How can a nanobody grip a patch of helix and loop where charged side chains lie among oily and aromatic ones? It must cover the nonpolar surface without burying unpaired charges. That is the problem posed by this site on RelE, an addiction module toxin from Enterobacterales. Every structure and outcome here is computed; none is measured.

Target sequence: MGVYKARRFSQSTKKLGIHDKVLMAAAEEVMQGIWEADLGSGVIKKRLPLQQGKSGGARTIIFFKSANHVFFYDGWSKSGLSSKGTKEIEDDELAAYKKMANAFLAFSNKQIEDLIETGFLIEVKNER

Starting nanobody: QVQLQESGGGLVQAGGSLRLSCAASGSISAFSILGWYRQAPGKLRELVAAIISSGETNYADSVKGRFTISRDNAKNTVYLQMNSLKAEDTAVYYCNARRFLDGGSPRYWGQGTQVTVSS

Predicted complex (target, then binder):
């Protein structure tokens, strides 16, 4: 089992300064069933802490099912949503997340290696 | 068995542009990842650009903002538009295609096309 960032996650959270140590800790919690919401089809909403001076923390979309890898797919700051109205995630966004989760959670280790080699996934590494 | 054939290489002055094409003998819609690699003399082959079936792209840092990968499924062709060329872009450029299958992830390479950037 491994922990990965999709390129979309890296782009959407680029300015939030989320350390790999924070991602690894969140992935360990997800593997233990600790998250903010299970949105179905392996789509998980998880909150991450942000560095001092950034209010509200980050929200992330993670793809995970039992005994699978953990994929950080998307993210945003809570403060960026405070003016948006009633839904954090629109119905068409959720449908798209579920479609992507089905694809990601079906990847073999060989296919994950191909995605890493071409820059569409990045492995989150422990500090050992 | 899929064959890939590159074209569009050549000699160009620094600051110039070239467009590389990679024609496939079969449907490129069947490939999960299409990419361009390059290898300069004495160096390891490196990824330049890749595009996945969703249309998402990735670029090496050294070419971001100057190179653009694209695909035309109707023509079974993948392109690399290279602008603002530099001497360090001199290399043999290879097209690569990867298909995700249950029994494996077969990879296909073109023969390569030389790009030479003169100052």

Numbering is sequential along each chain and follows no antibody scheme. Each step mutates the reference, the best binder so far, and is compared with it.

Step 1. How do isoleucine 33 to threonine and isoleucine 51 to valine together affect predicted binding?

Result: Very unfavourably. In the reference, CDR1's Ile33 rests against target Asp114, Leu115 and Thr118, while CDR2's Ile51 only grazes target Phe120. The variant has no reliable pose. Smaller, polar threonine may cover the helix poorly, but this step cannot separate the mutations.

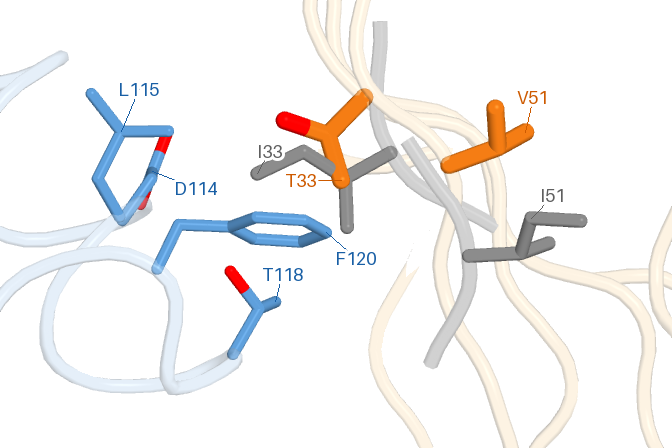
Isoleucine 33 to threonine and isoleucine 51 to valine near target Asp114, Leu115, Thr118 and Phe120, with old side chains gray, new ones orange and target residues blue. Dashes in these pictures mark polar contacts in a single prediction; the text counts only contacts that most of the models share.

Step 2. What is the expected outcome of isoleucine 33 to histidine?

Result: Probably much weaker binding. This mutation alone leaves the binder's placement uncertain. Histidine, like threonine, is polar, which suggests that the surface around target Leu115 and Thr118 prefers a hydrocarbon partner.

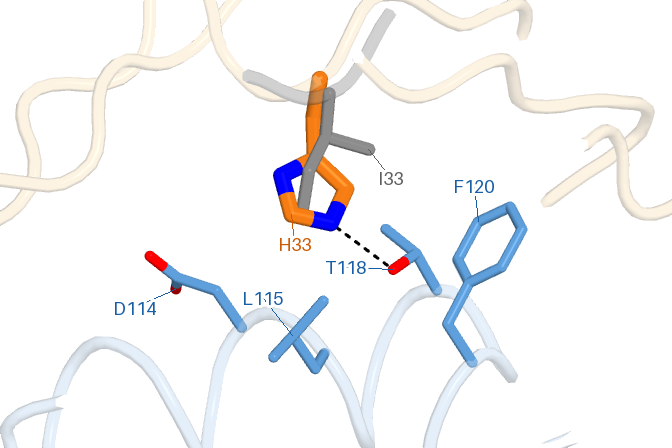
Isoleucine 33 to histidine near target Asp114, Leu115 and Thr118.

Step 3. Do phenylalanine 100 to serine and arginine 107 to histidine make a better binder?

Result: No, a far worse one is predicted. In CDR3, Phe100 lies against target Phe107, Gln111, Asp114 and Leu115, and Arg107 forms salt bridges with target Asp114 and Glu117. No dependable complex emerges once the aromatic ring and the positive charge go, and either loss could be responsible.

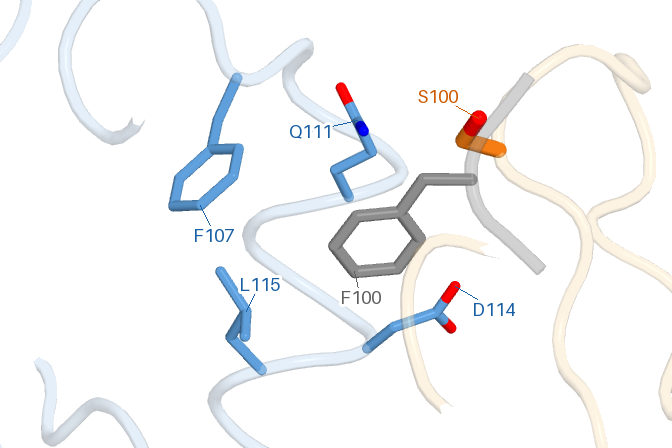
Phenylalanine 100 to serine near target Phe107, Gln111, Asp114 and Leu115.

Step 4. What effect does serine 105 to histidine have?

Result: Predicted binding suffers badly. CDR3's Ser105 merely brushes target Gln111 and Asp114, yet the variant finds no convincing pose. Such light contacts explain little; perhaps a ring crowds the helix or distorts the loop.

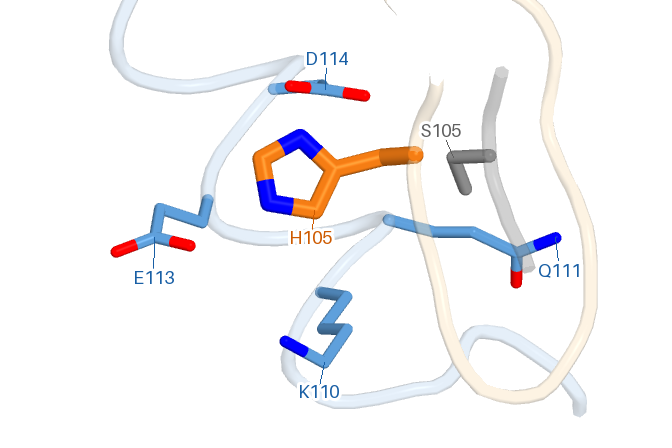
Serine 105 to histidine near target Gln111 and Asp114.

Step 5. What should be expected from threonine 57 to glutamate?

Result: Probably unchanged binding. This CDR2 residue hydrogen-bonds to target Arg7 through its backbone, which glutamate does equally well. The added charge gains no salt bridge, and the reference keeps threonine.

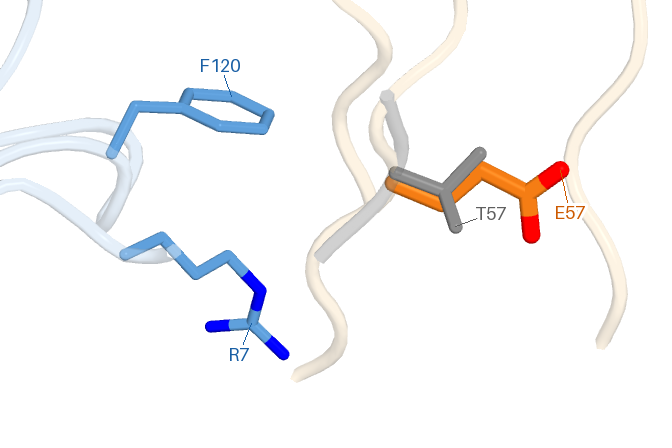
Threonine 57 to glutamate near target Arg7 and Phe120.

Step 6. Is the binder better with alanine 50 to glycine and glutamate 56 to proline?

Result: No, it is predicted to be much worse. In CDR2, Ala50 touches target Thr118 and Phe120, while Glu56 leans on Phe120 and pairs with target Arg7. The variant cannot be placed reliably. Glycine removes a methyl group, and proline removes a charge and constrains the backbone, so both are suspects.

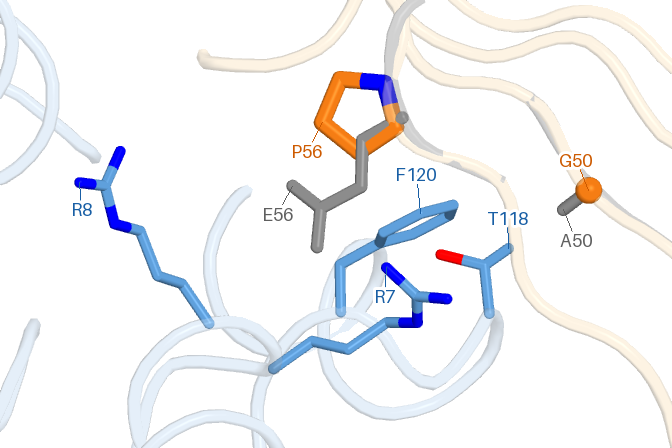
Alanine 50 to glycine and glutamate 56 to proline, overlaid on the reference pose near target Arg7, Thr118 and Phe120.

Step 7. How does phenylalanine 100 to arginine affect binding?

Result: The prediction is strongly unfavourable. Arginine might in principle pair with target Asp114, but no trustworthy pose results. A flexible, charged chain seems a poor substitute for a ring against target Phe107 and Leu115.

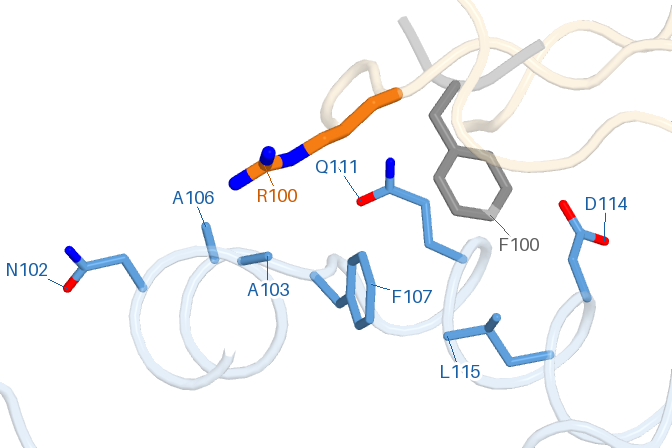
Phenylalanine 100 to arginine near target Phe107, Asp114 and Leu115.

Step 8. What is the likely outcome of asparagine 58 to tryptophan with arginine 107 to asparagine?

Result: Probably diminished binding. CDR2's Asn58 nestles against target Arg7, Gly119 and Phe120 and hydrogen-bonds to the backbone of target Thr118. The variant's pose is uncertain. Tryptophan may be too bulky there, or removing binder Arg107's salt bridges may be the cause.

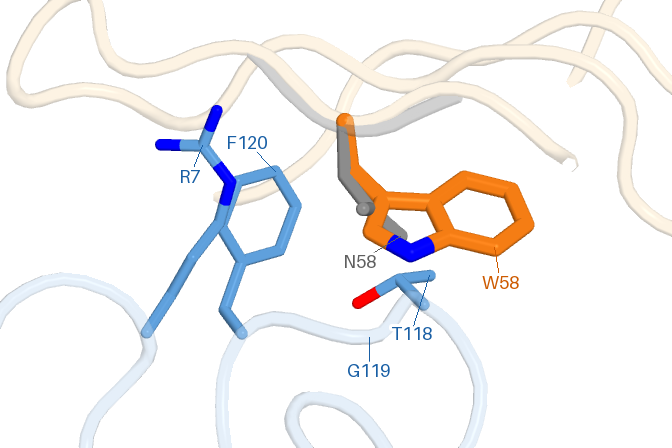
Asparagine 58 to tryptophan, overlaid on the reference pose near target Arg7, Thr118, Gly119 and Phe120.

Step 9. Do asparagine 58 to aspartate and serine 105 to phenylalanine improve the binder?

Result: No, predicted binding falls sharply. Again no pose is dependable. Aspartate keeps asparagine's shape but cannot donate a hydrogen bond to the target backbone, while phenylalanine puts a ring where histidine fared badly. Either could account for the drop.

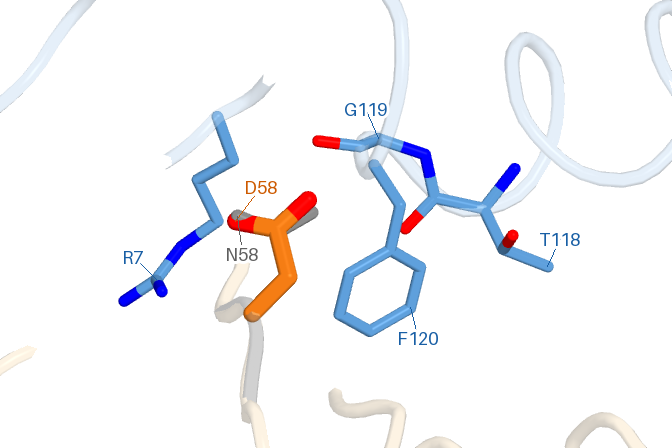
Asparagine 58 to aspartate, overlaid on the reference pose near target Arg7, Thr118, Gly119 and Phe120.

Step 10. What is the effect of glutamate 56 to methionine with phenylalanine 100 to leucine?

Result: Modelled binding suffers greatly. The complex is poorly defined. Methionine cannot form a salt bridge with target Arg7, and leucine offers target Phe107 no aromatic face, though their separate costs are unknown.

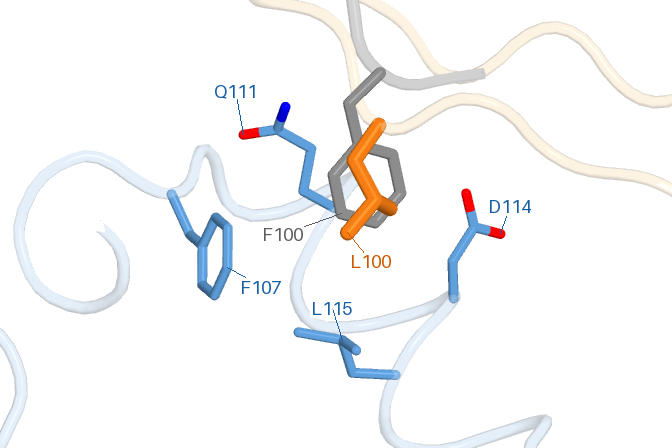
Phenylalanine 100 to leucine near target Phe107, Gln111, Asp114 and Leu115.

Step 11. What outcome is expected from isoleucine 51 to valine alone?

Result: Probably unaltered binding. Valine skims target Phe120 just as isoleucine does, and the reference stays. This points to threonine 33 as the main cause of the loss in step 1.

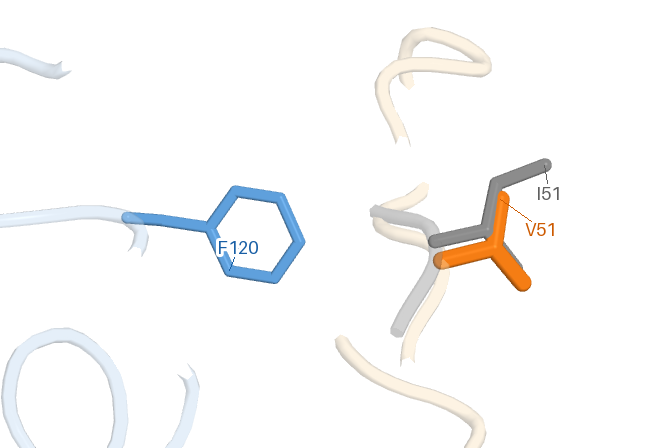
Isoleucine 51 to valine near target Phe120.

Step 12. Do serine 32 to asparagine and phenylalanine 100 to tryptophan make a better binder?

Result: Yes, by prediction, and both enter the reference. Trp100 retains the packing on target Phe107, Gln111 and Leu115 and now hydrogen-bonds to target Asp114. CDR1 position 32 has no lasting contact before or after. The gain comes despite binder Ile33 leaving Leu115 and binder Glu56 losing its salt bridge to target Arg7. An aromatic ring carrying a hydrogen-bond donor plausibly suits this mixed surface, although tryptophan is not tested alone.

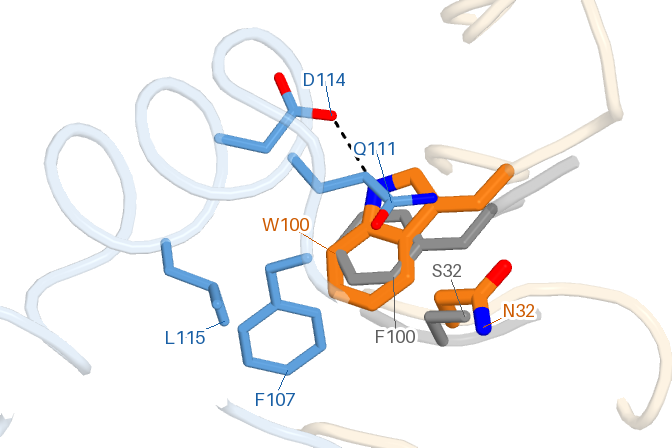
Serine 32 to asparagine and phenylalanine 100 to tryptophan, with target Phe107, Gln111, Asp114 and Leu115.

Step 13. How do alanine 50 to arginine and isoleucine 51 to leucine affect binding?

Result: Very unfavourably, according to the prediction. No credible pose remains. Position 51 tolerates valine, so the likelier cause is a long, charged arginine where alanine fits against target Thr118 and Phe120. Leucine is not cleared, however.

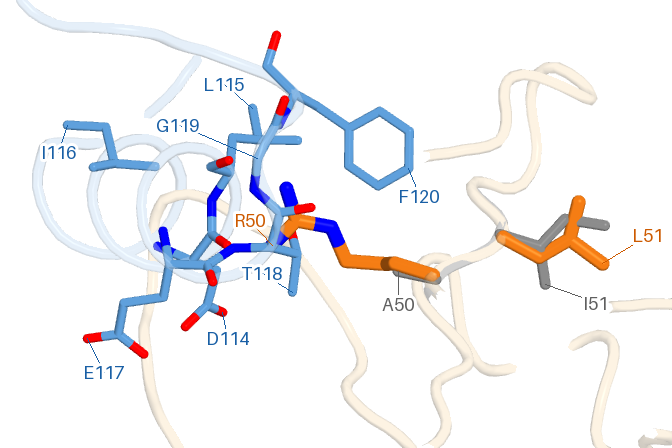
Alanine 50 to arginine and isoleucine 51 to leucine, overlaid on the reference pose near target Thr118 and Phe120.

Step 14. What is the expected outcome of isoleucine 52 to leucine with arginine 98 to lysine?

Result: Probably improved binding, and both are carried forward. CDR2's Leu52 preserves the contact with target Phe120. CDR3's Lys98 still lies against target Asp114 but forms a salt bridge only with target Glu117, whereas arginine paired with both. Elsewhere, framework Tyr37 now touches and hydrogen-bonds to Glu117, binder Glu56 regains its salt bridge to target Arg7, and binder Lys64 no longer sits near that like charge. The benefit may come from this wider resettling and cannot be assigned to either mutation.

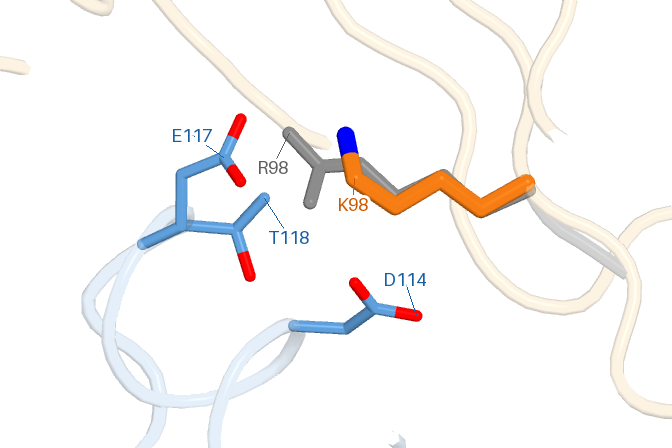
Arginine 98 to lysine near target Asp114, Glu117 and Thr118.

Step 15. Does proline 106 to tyrosine make this a better binder?

Result: Yes, binding is predicted to improve, and this becomes the reference. Neither residue contacts the target consistently. However, the backbones of binder Gly103 and Gly104 gain hydrogen bonds to target Ser108 and Gln111 respectively, and binder Trp100 now packs against target Asp114. Replacing the rigid proline may let CDR3 settle closer.

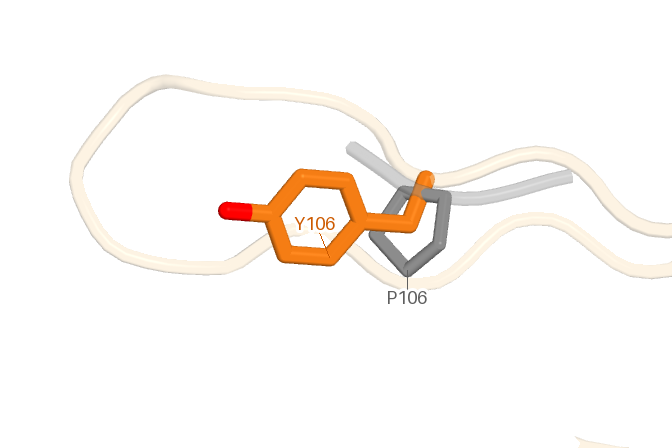
Proline 106 to tyrosine, with no target residue near enough to draw.

Step 16. What effect do asparagine 58 to lysine and glycine 103 to serine have?

Result: Predicted binding suffers. Lys58 still touches target Gly119 and Phe120 but loses the contact with target Arg7, a like charge, and the hydrogen bond to target Thr118's backbone. Ser103 loses glycine's bond to target Ser108. Both may contribute, and neither is kept.

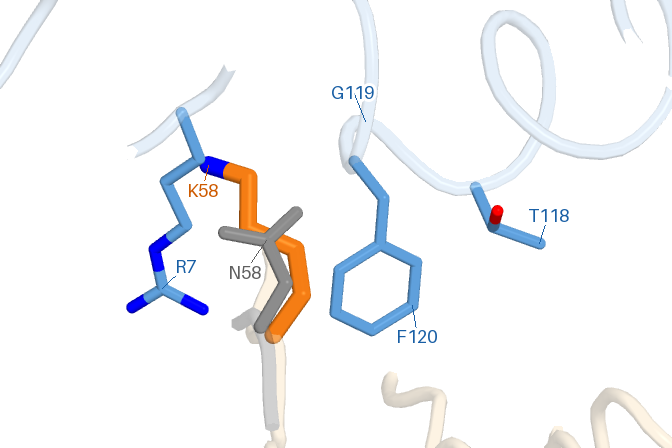
Asparagine 58 to lysine near target Arg7, Thr118, Gly119 and Phe120.

The best design is the one from step 15, with a confidently modelled interface and far better predicted binding than the start. It carries serine 32 to asparagine, isoleucine 52 to leucine, arginine 98 to lysine, phenylalanine 100 to tryptophan and proline 106 to tyrosine.

Final nanobody: QVQLQESGGGLVQAGGSLRLSCAASGSISAFNILGWYRQAPGKLRELVAAILSSGETNYADSVKGRFTISRDNAKNTVYLQMNSLKAEDTAVYYCNAKRWLDGGSYRYWGQGTQVTVSS

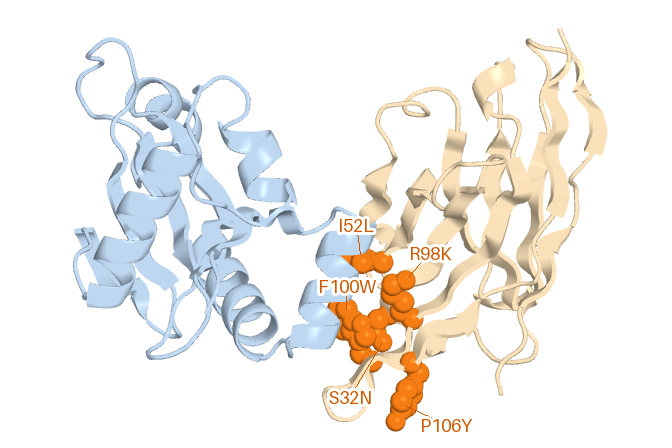
The final complex, with the target pale blue, the binder pale orange and the mutated side chains as orange spheres.

For this target, the predictions favour an aromatic residue at binder position 100, with tryptophan covering target Phe107 and Leu115 while bonding to Asp114. Nonpolar binder residues Ile33, Leu47, Ala50 and Leu52 cover the surface around target Thr118 and Phe120. Binder Lys98, Arg107 and Tyr37 meet the helix's acidic Glu113, Asp114 and Glu117. At the other side, binder Glu56 pairs with target Arg7, and binder Asn58 bonds to the target backbone. CDR3 appears to do best with Gly103, Gly104 and Ser105 free to hydrogen-bond to the target, and tyrosine instead of proline at 106.

The predictions argue against polar residues at 33, nonaromatic ones at 100 and rings at 105. Less certainly, since these were changed only in pairs, they discourage replacing Ala50 or Asn58 and removing the charges at binder positions 56 and 107.